Substitutions in a nanobody designed against a clan AA aspartic protease

The target was a clan AA aspartic protease from Thermoprotei: MGLRIPVKLVKGDRRVQVNALLNTGFEASKPLVSIPIGVAEALKLRPTRPLTFEGPGLTMGAAYHAGEVVVEVSQQGSTRRVSAEAIITVGEDEVALSDKCIEQLGIVIDLKGRRWWLT

The starting nanobody, numbered sequentially rather than by an antibody scheme, was: EVQLVESGGGLVQPGGSLTLSCAASGSSISLYVPAWYRQAPGKKRELVAGITRTGITNYADSVKGRFTISRDNAKNSVYLQMNSLRAEDTAVYYCAVREHILGSYAHWGQGTLVTVSS

A model of the two together, with the target as the first chain:
């Protein structure tokens, strides 16, 4: 079971607060955020082209590129932001952050203690 | 801590059918994104079929139109219906799950052998 943290997703003047899964198993060359349809609709994101990727569990028709959003995390008076590519995931029902997104936000994860903090 | 146990493998003639089952325990299968993989002797393990949490399916080209993945959350199980079987479908078949479609498969069953012999 992954760890979930409160985040804000921002697109222009639109914003949504959600609990996001810290998905360290999703490795990408840049920050990505997986956004289910309901959250994508709240941010008025538009799917462009299908996400094509290789590896275990190739999933056609379940994910789409949707431009960029800002991911914002706050803890104990500190706020961090990263621009991440939004991937609309019709096959999922929760927001997830890629490993690069977690890294650029400065999130440290203690899976054994089920804790997280900002560096 | 989900555990996966495959069953339903066996010997079948070309053109025949088999249904594989994957029983989950220790957690609800509804929390996962399941797939079937297979590995023939001397070959790399390959994706056969996947099904997302919202019911979207995908198949390897070699099995499309012949195999159907399904899930039954009430029985805590995932199935692979295999029709029109061919000799090249001979392999050990594995059930696997991941927590997210963009994540890695972290939980695997022990496998069930399917042999298609003429």
């Amino acid at each position: 079971m992954g760890l979930r943290i409160p985040v804000k997703l921002v697109k222009g003047d639109r914003r949504v607060q959600v609990n996001a899964l810290l998905n360290t198993g999703f490795e990408a060359s840049k920050p990505l955020v997986s956004i289910p349809i309901g959250v994508a609709e709240a941010l008025k994101l538009r799917p462009t082209r299908p996400l094509t990727f290789e590896g275990p569990g190739l999933t056609m028709g379940a994910a789409y590129h949707a431009g960029e959003v800002v991911v914002e995390v706050s803890q104990q008076g500190s706020t961090r932001r990263v621009s991440a590519e939004a991937i609309i995931t019709v096959g999922e029902d929760e927001v997830a952050l890629s490993d690069k997104c977690i890294e650029q936000l400065g999130i440290v994860i203690d899976l054994k203690g089920r804790r997280w903090w900002l560096t | 801590e989900v555990q996966l146990v495959e069953s339903g493998g066996g010997l079948v003639q070309p053109g025949g059918s088999l249904t594989l089952s994957c029983a989950a325990s220790g957690s609800s299968i509804s929390l996962y994104v399941p797939a079937w993989y297979r590995q023939a002797p001397g070959k790399k393990r390959e994706l056969v079929a996947g099904i997302t949490r919202t019911g979207i399916t995908n198949y390897a080209d070699s099995v499309k139109g012949r195999f159907t993945i399904s899930r039954d959350n009430a029985k805590n199980s995932v199935y692979l219906q295999m029709n029109s079987l061919r000799a090249e479908d001979t392999a050990v078949y594995y059930c696997a799950v991941r927590e997210h479609i963009l994540g890695s498969y972290a939980h695997w069953g022990q496998g069930t052998l399917v042999t298609v012999s003429s």

All structures, and every gain, loss or lack of change described here, were computed rather than measured.

Round 1 combined R53F and I56L in CDR2 with L102V in CDR3, and predicted affinity decreased sharply. No reliable complex was obtained, leaving only the original contacts to interpret. Binder R53 had formed salt bridges with target E92 and D93, which phenylalanine cannot make. I56 had rested on target V90, and L102 on target F26, F53 and T89, a largely nonpolar patch that the shorter valine may have reached poorly.

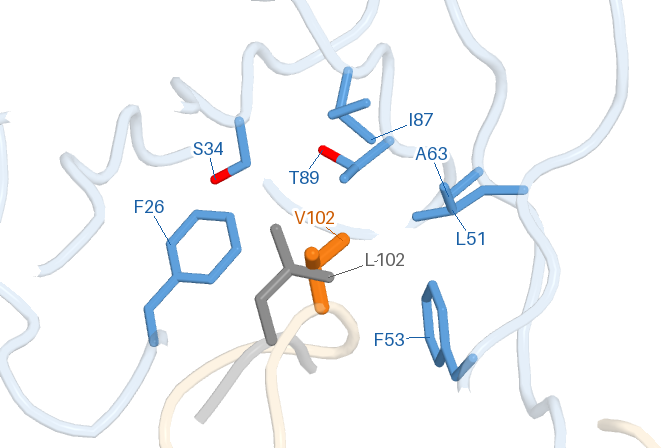
L102V, with the old side chain in gray, the new one in orange and target residues, including F26, F53 and T89, in blue. The close-ups each come from a single predicted structure, whose polar contacts are dashed; the text follows the consensus of the predictions, so the two can differ.

Round 2 introduced N58F in CDR2 with I101R and L102F in CDR3, and predicted affinity was essentially unchanged. F58 extended a contact with target T59 to M60 and G61. R101 exchanged packing on target T89 for hydrogen bonds to the backbone of G61, A62 and V90, while F102 reached additional target residues, including L51 and I87. Binder I56 lost its contact with target V90, but the contacts did not explain why the additions brought no net benefit. The starting sequence remained the working design.

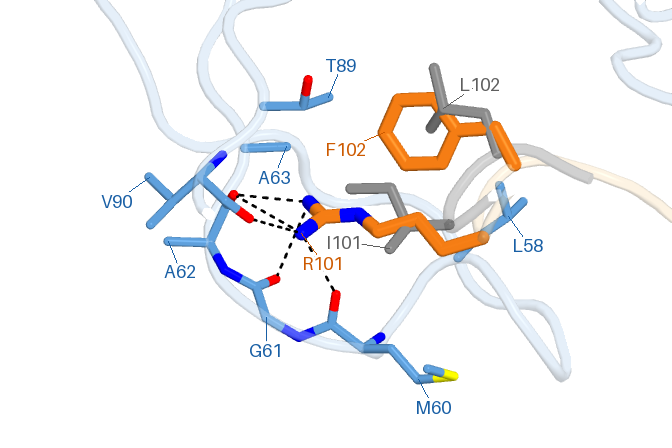
L102F and I101R with target G61, A62, T89 and V90.

In round 3, the CDR3 substitutions R98P, I101W, L102V and S104Y gave a variant that was far inferior by the score. Its binding mode was unresolved. I101 had lain against target T89 and E92, and S104 had hydrogen bonded to the backbone of target G25. Large rings may have crowded these sites, or proline may have distorted the loop, although R98 itself had only grazed the target.

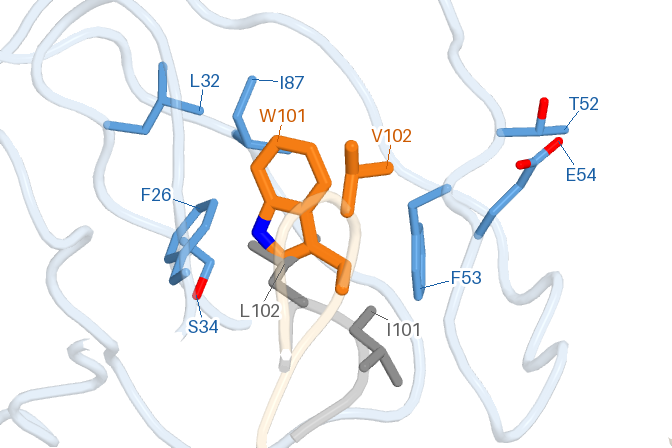
I101W and L102V near target F26, S34, F53 and I87.

Predicted affinity decreased in round 4, which made R53G and N58H in CDR2 and L102F and Y105W in CDR3. The variant could not be placed with confidence. Glycine removed the charge that had paired with target E92 and D93, a plausible cost. Its effect could not be separated from the other changes, although Y105 had no stable contact to lose.

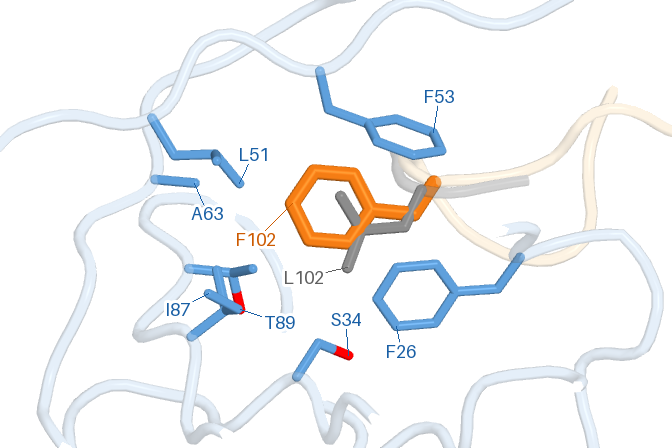
L102F among target F26, L51, F53, I87 and T89.

Round 5 replaced a stretch of CDR3 through L102F, G103S, S104N and Y105K, and the result was superior by the score. F102 kept the leucine's contacts with target F26, F53 and T89 and added S34, L51 and I87, suggesting that the ring filled this patch more completely. S103 hydrogen bonded to target N23, which glycine had only brushed. N104 bonded backbone to backbone with target G25 and added a hydrogen bond to E27, whereas K105 made no persistent contact. No single substitution could be credited, and all four entered the working design.

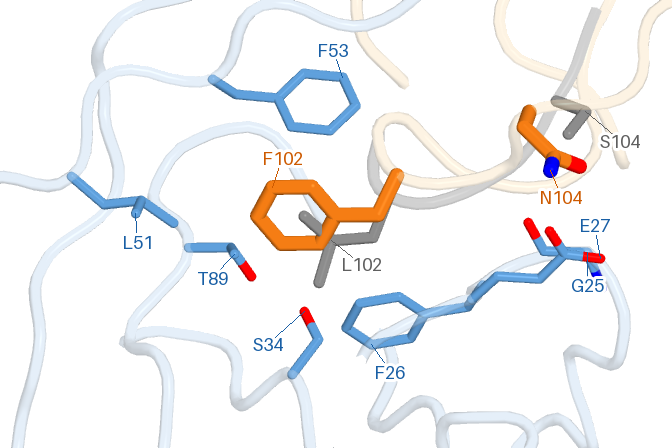
L102F and S104N with target G25, F26, E27, L51 and T89.

With T52F, T54K and N58F in CDR2, predicted affinity increased in round 6. F52 lay against target G91 and E92, giving up the threonine's contact with M60 and its hydrogen bond to G91. Position 54 shifted from target G91 and E92 to D93, where the lysine's positive charge may have suited the acidic loop. F58 lost the asparagine's hydrogen bond to target T59 and only skimmed G57, so its contacts offered no explanation for the gain. Binder E99 also acquired a salt bridge with target R4. All three substitutions were carried forward.

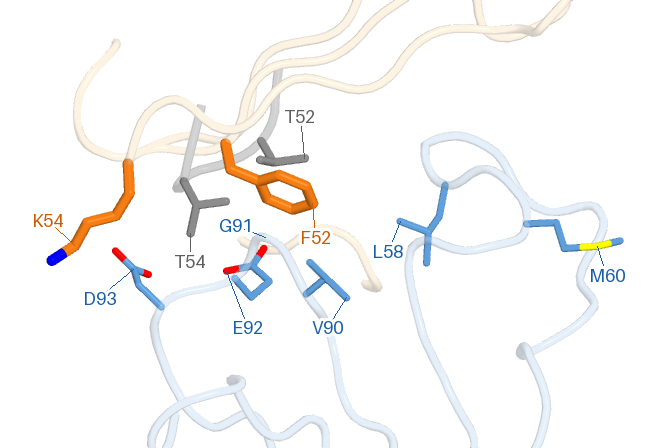
T52F and T54K beside target M60, G91, E92 and D93.

Round 7 tested R53A, I56A and Y59Q in CDR2 with F102P in CDR3, a combination far inferior to the working design by the score. No dependable binding geometry emerged. Alanine could not reproduce the salt bridges from R53 to target E92, D93 and E94, and proline removed the aromatic ring at 102 while constraining the backbone. Either loss could have undermined the interface.

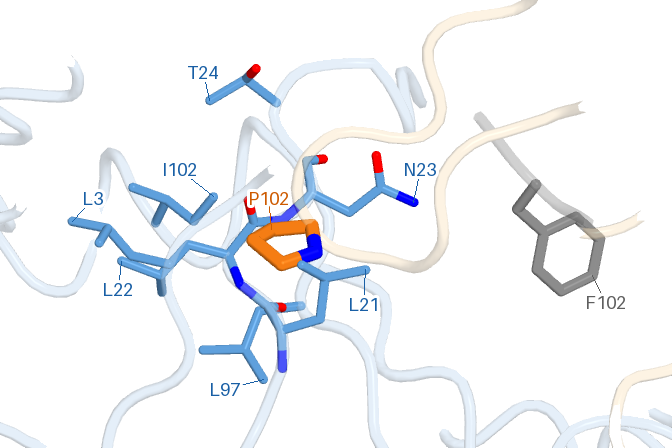
F102P laid onto the earlier design's pose, with target L21, L22, N23 and T24.

Round 8 paired L31Y in CDR1 with H100L and I101L in CDR3, and predicted affinity decreased greatly. The complex was too uncertain for new contacts to be assigned. H100 had sat against target L21, E92 and A96 while hydrogen bonding to S34, a bond that a leucine side chain cannot supply. Altered packing of position 31 on target M1, or of 101 on target L58 and E92, may also have contributed.

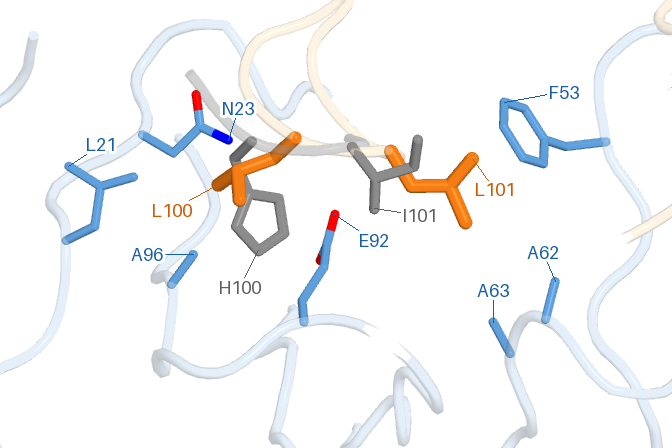
H100L and I101L with target L21, A62, E92 and A96.

The CDR3 substitutions H100W, F102Q and S103L made the round 9 variant markedly inferior by the score. It had no well-defined position on the target. Tryptophan may have been too large for the histidine site, glutamine brought a polar amide to the patch around target F26 and I87, and leucine lacked the serine hydroxyl that could bond to target N23.

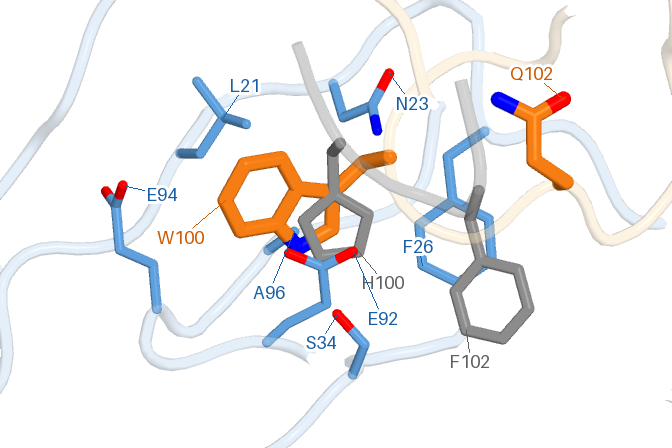
H100W and F102Q near target L21, F26, S34 and E92.

In round 10, V33I in CDR1, F52L in CDR2 and F102Y in CDR3 produced a large decrease in predicted affinity. Although the changes were conservative, no credible complex resulted. The tyrosine hydroxyl may have been hard to accommodate among target F26, L51 and I87, and leucine may have covered target G91 and E92 less well than a flat ring. V33 had made only marginal contact.

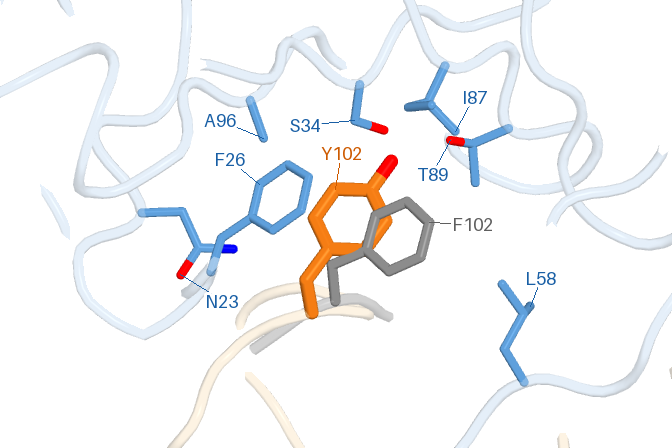
F102Y laid onto the earlier design's pose, with target F26, S34, I87 and T89.

Round 11 made F58A in CDR2 and H100G, I101A and N104S in CDR3, and the variant was far inferior by the score. Its placement was unreliable. Every substitution reduced a side chain, probably sacrificing the packing of H100 on target L21 and A96 and of I101 on target L58. The hydrogen bonds from H100 to target S34 and from N104 to target E27 were also at risk.

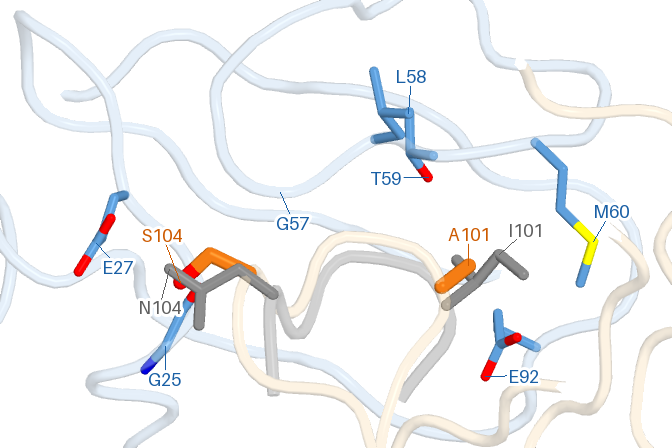
I101A and N104S with target G25, E27, L58 and E92.

After the CDR2 substitutions K54H, I56L and Y59N in round 12, predicted affinity decreased steeply. H54 still touched target D93 and added G91, position 56 moved from target G91 to V90, and position 59 stayed out of steady contact. These small shifts did not account for so large a decrease. Loss of the lysine's charge, or of structural support from Y59 within the nanobody, remained a possible cause.

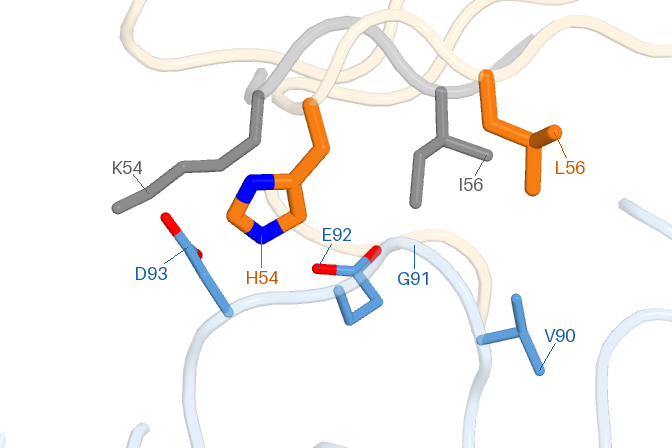
K54H and I56L beside target V90, G91, E92 and D93.

Round 13 combined P34A in CDR1, I56D in CDR2 and I101R in CDR3, and predicted affinity increased. R101 retained the isoleucine's interactions with target E92 and replaced its packing on L58 with hydrogen bonds to the target backbone at M60, G61, A62 and V90. Arginine's long side chain and multiple donors are well suited to exposed loop carbonyls. D56 stayed against target G91 and A34 lightly touched M60, while binder V33 and F52 gained packing on that methionine. Because I101R had also been part of the neutral round 2, any benefit from it may have depended on the surrounding substitutions. All three changes joined the working design.

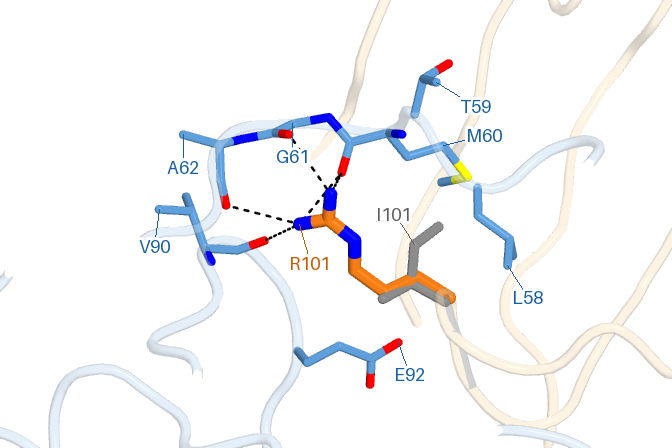
I101R with target M60, G61, A62, V90 and E92.

The round 14 variant, carrying Y32F in CDR1 and H100Y and N104T in CDR3, was much inferior by the score. F32 lost the tyrosine's contact with target M1. T104 kept the backbone bond to target G25 but no longer hydrogen bonded to E27, and neighboring binder K105 lost contacts it had by then formed with target T24 and G25. Y100 preserved the histidine's contacts, so the visible losses lay elsewhere, although a cost from its larger ring could not be excluded.

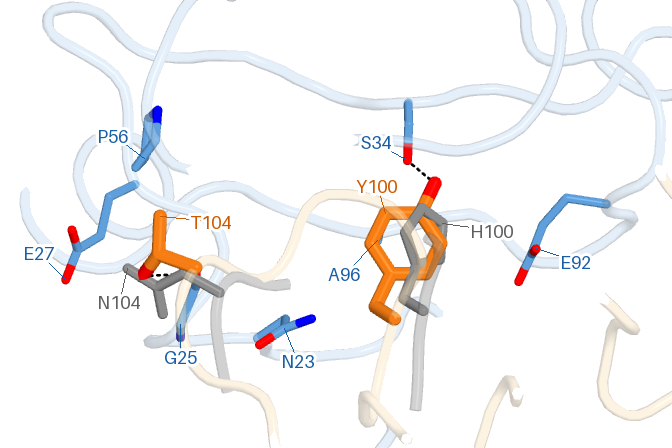
H100Y and N104T near target G25, E27, S34 and E92.

Round 15 placed R98M, E99R and R101F in CDR3, and predicted affinity decreased substantially. No trustworthy complex was available. E99 had formed a salt bridge with target R4 and a hydrogen bond to the backbone of G2, so reversing its charge probably introduced repulsion. Phenylalanine at 101 could make none of the arginine's side-chain hydrogen bonds.

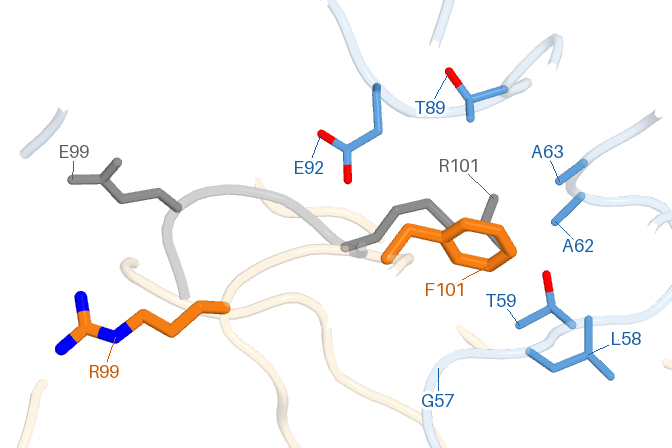
R101F and E99R with target L58, T59, A62 and E92.

In round 16, F52E in CDR2 with E99H and R101N in CDR3 proved far inferior by the score. The binding mode was again undetermined. Glutamate at 52 put a negative charge where a ring had covered target M60, G91 and the acidic E92. Histidine at 99 removed the charge partner of target R4, and asparagine was probably too short to span the loops that R101 had linked.

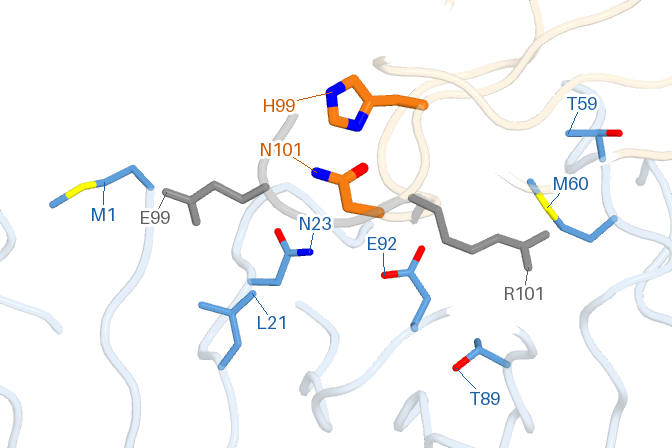
R101N and E99H near target M1, T59, M60 and E92.

Round 17 made F52P and F58Y in CDR2 and returned two CDR3 positions to their starting residues through F102L and S103G; predicted affinity decreased strongly. P52 had no lasting contact with the target, and Y58 kept target M60 but lost G61. L102 still met target F26 and T89 and gained L58 and a backbone hydrogen bond to N23, but no longer reached S34, L51 or I87. Position 103 made only slight contact before and after. Reduced packing in both CDRs was a likely explanation.

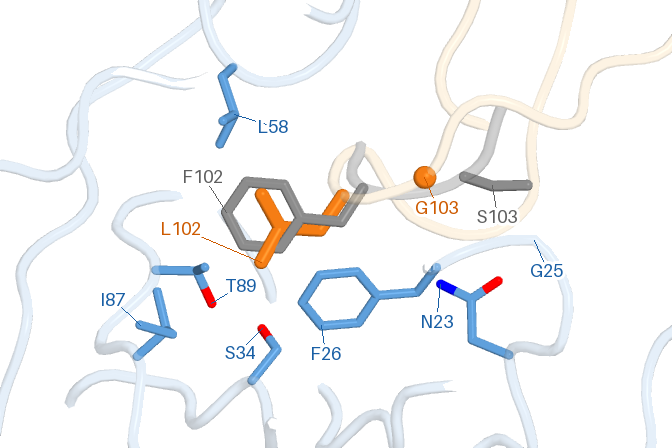
F102L and S103G with target N23, F26, S34, I87 and T89.

The best design was the one from round 13, which also carried the substitutions of rounds 5 and 6. It was far superior to the start by the score, and its interface was predicted with moderate confidence. Its sequence was: EVQLVESGGGLVQPGGSLTLSCAASGSSISLYVAAWYRQAPGKKRELVAGIFRKGDTFYADSVKGRFTISRDNAKNSVYLQMNSLRAEDTAVYYCAVREHRFSNKAHWGQGTLVTVSS

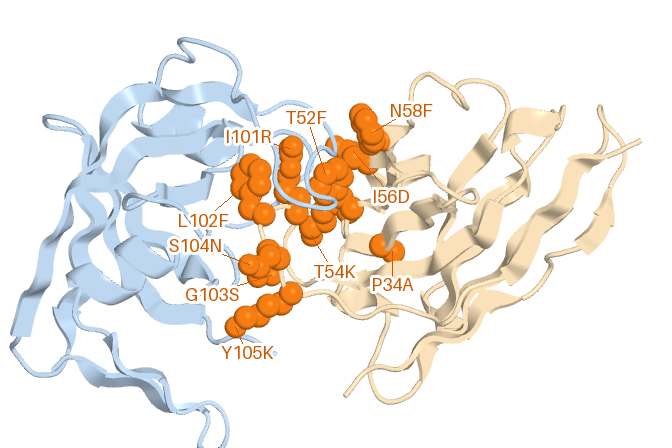
The final complex, with the target in pale blue, the binder in pale orange and side chains that differ from the start as orange spheres.

Because substitutions were always made in groups, the preferences at individual positions are inferences. In CDR3, the predictions favored phenylalanine at 102 against target F26, L51, I87 and T89, arginine at 101 to bond with the target backbone at M60 to A62 and V90, and histidine at 100 beside target L21 and S34. These were flanked by an acid at 99 facing target R4 and an asparagine at 104 bonding to target G25 and E27. In CDR2, they favored phenylalanines at 52 and 58 around target M60, and positive side chains at 53 and 54 facing the acidic target loop around D93.

The changes to avoid, as predicted, were those in combinations that removed these charges, put a smaller or more polar residue at 52 or 102, replaced H100, or introduced proline into the binding loops. Overall, the predictions favored a binder that covered the target's nonpolar patch with an aromatic ring, offered hydrogen bonds to its exposed loop backbone and met its acidic loop with positive charge.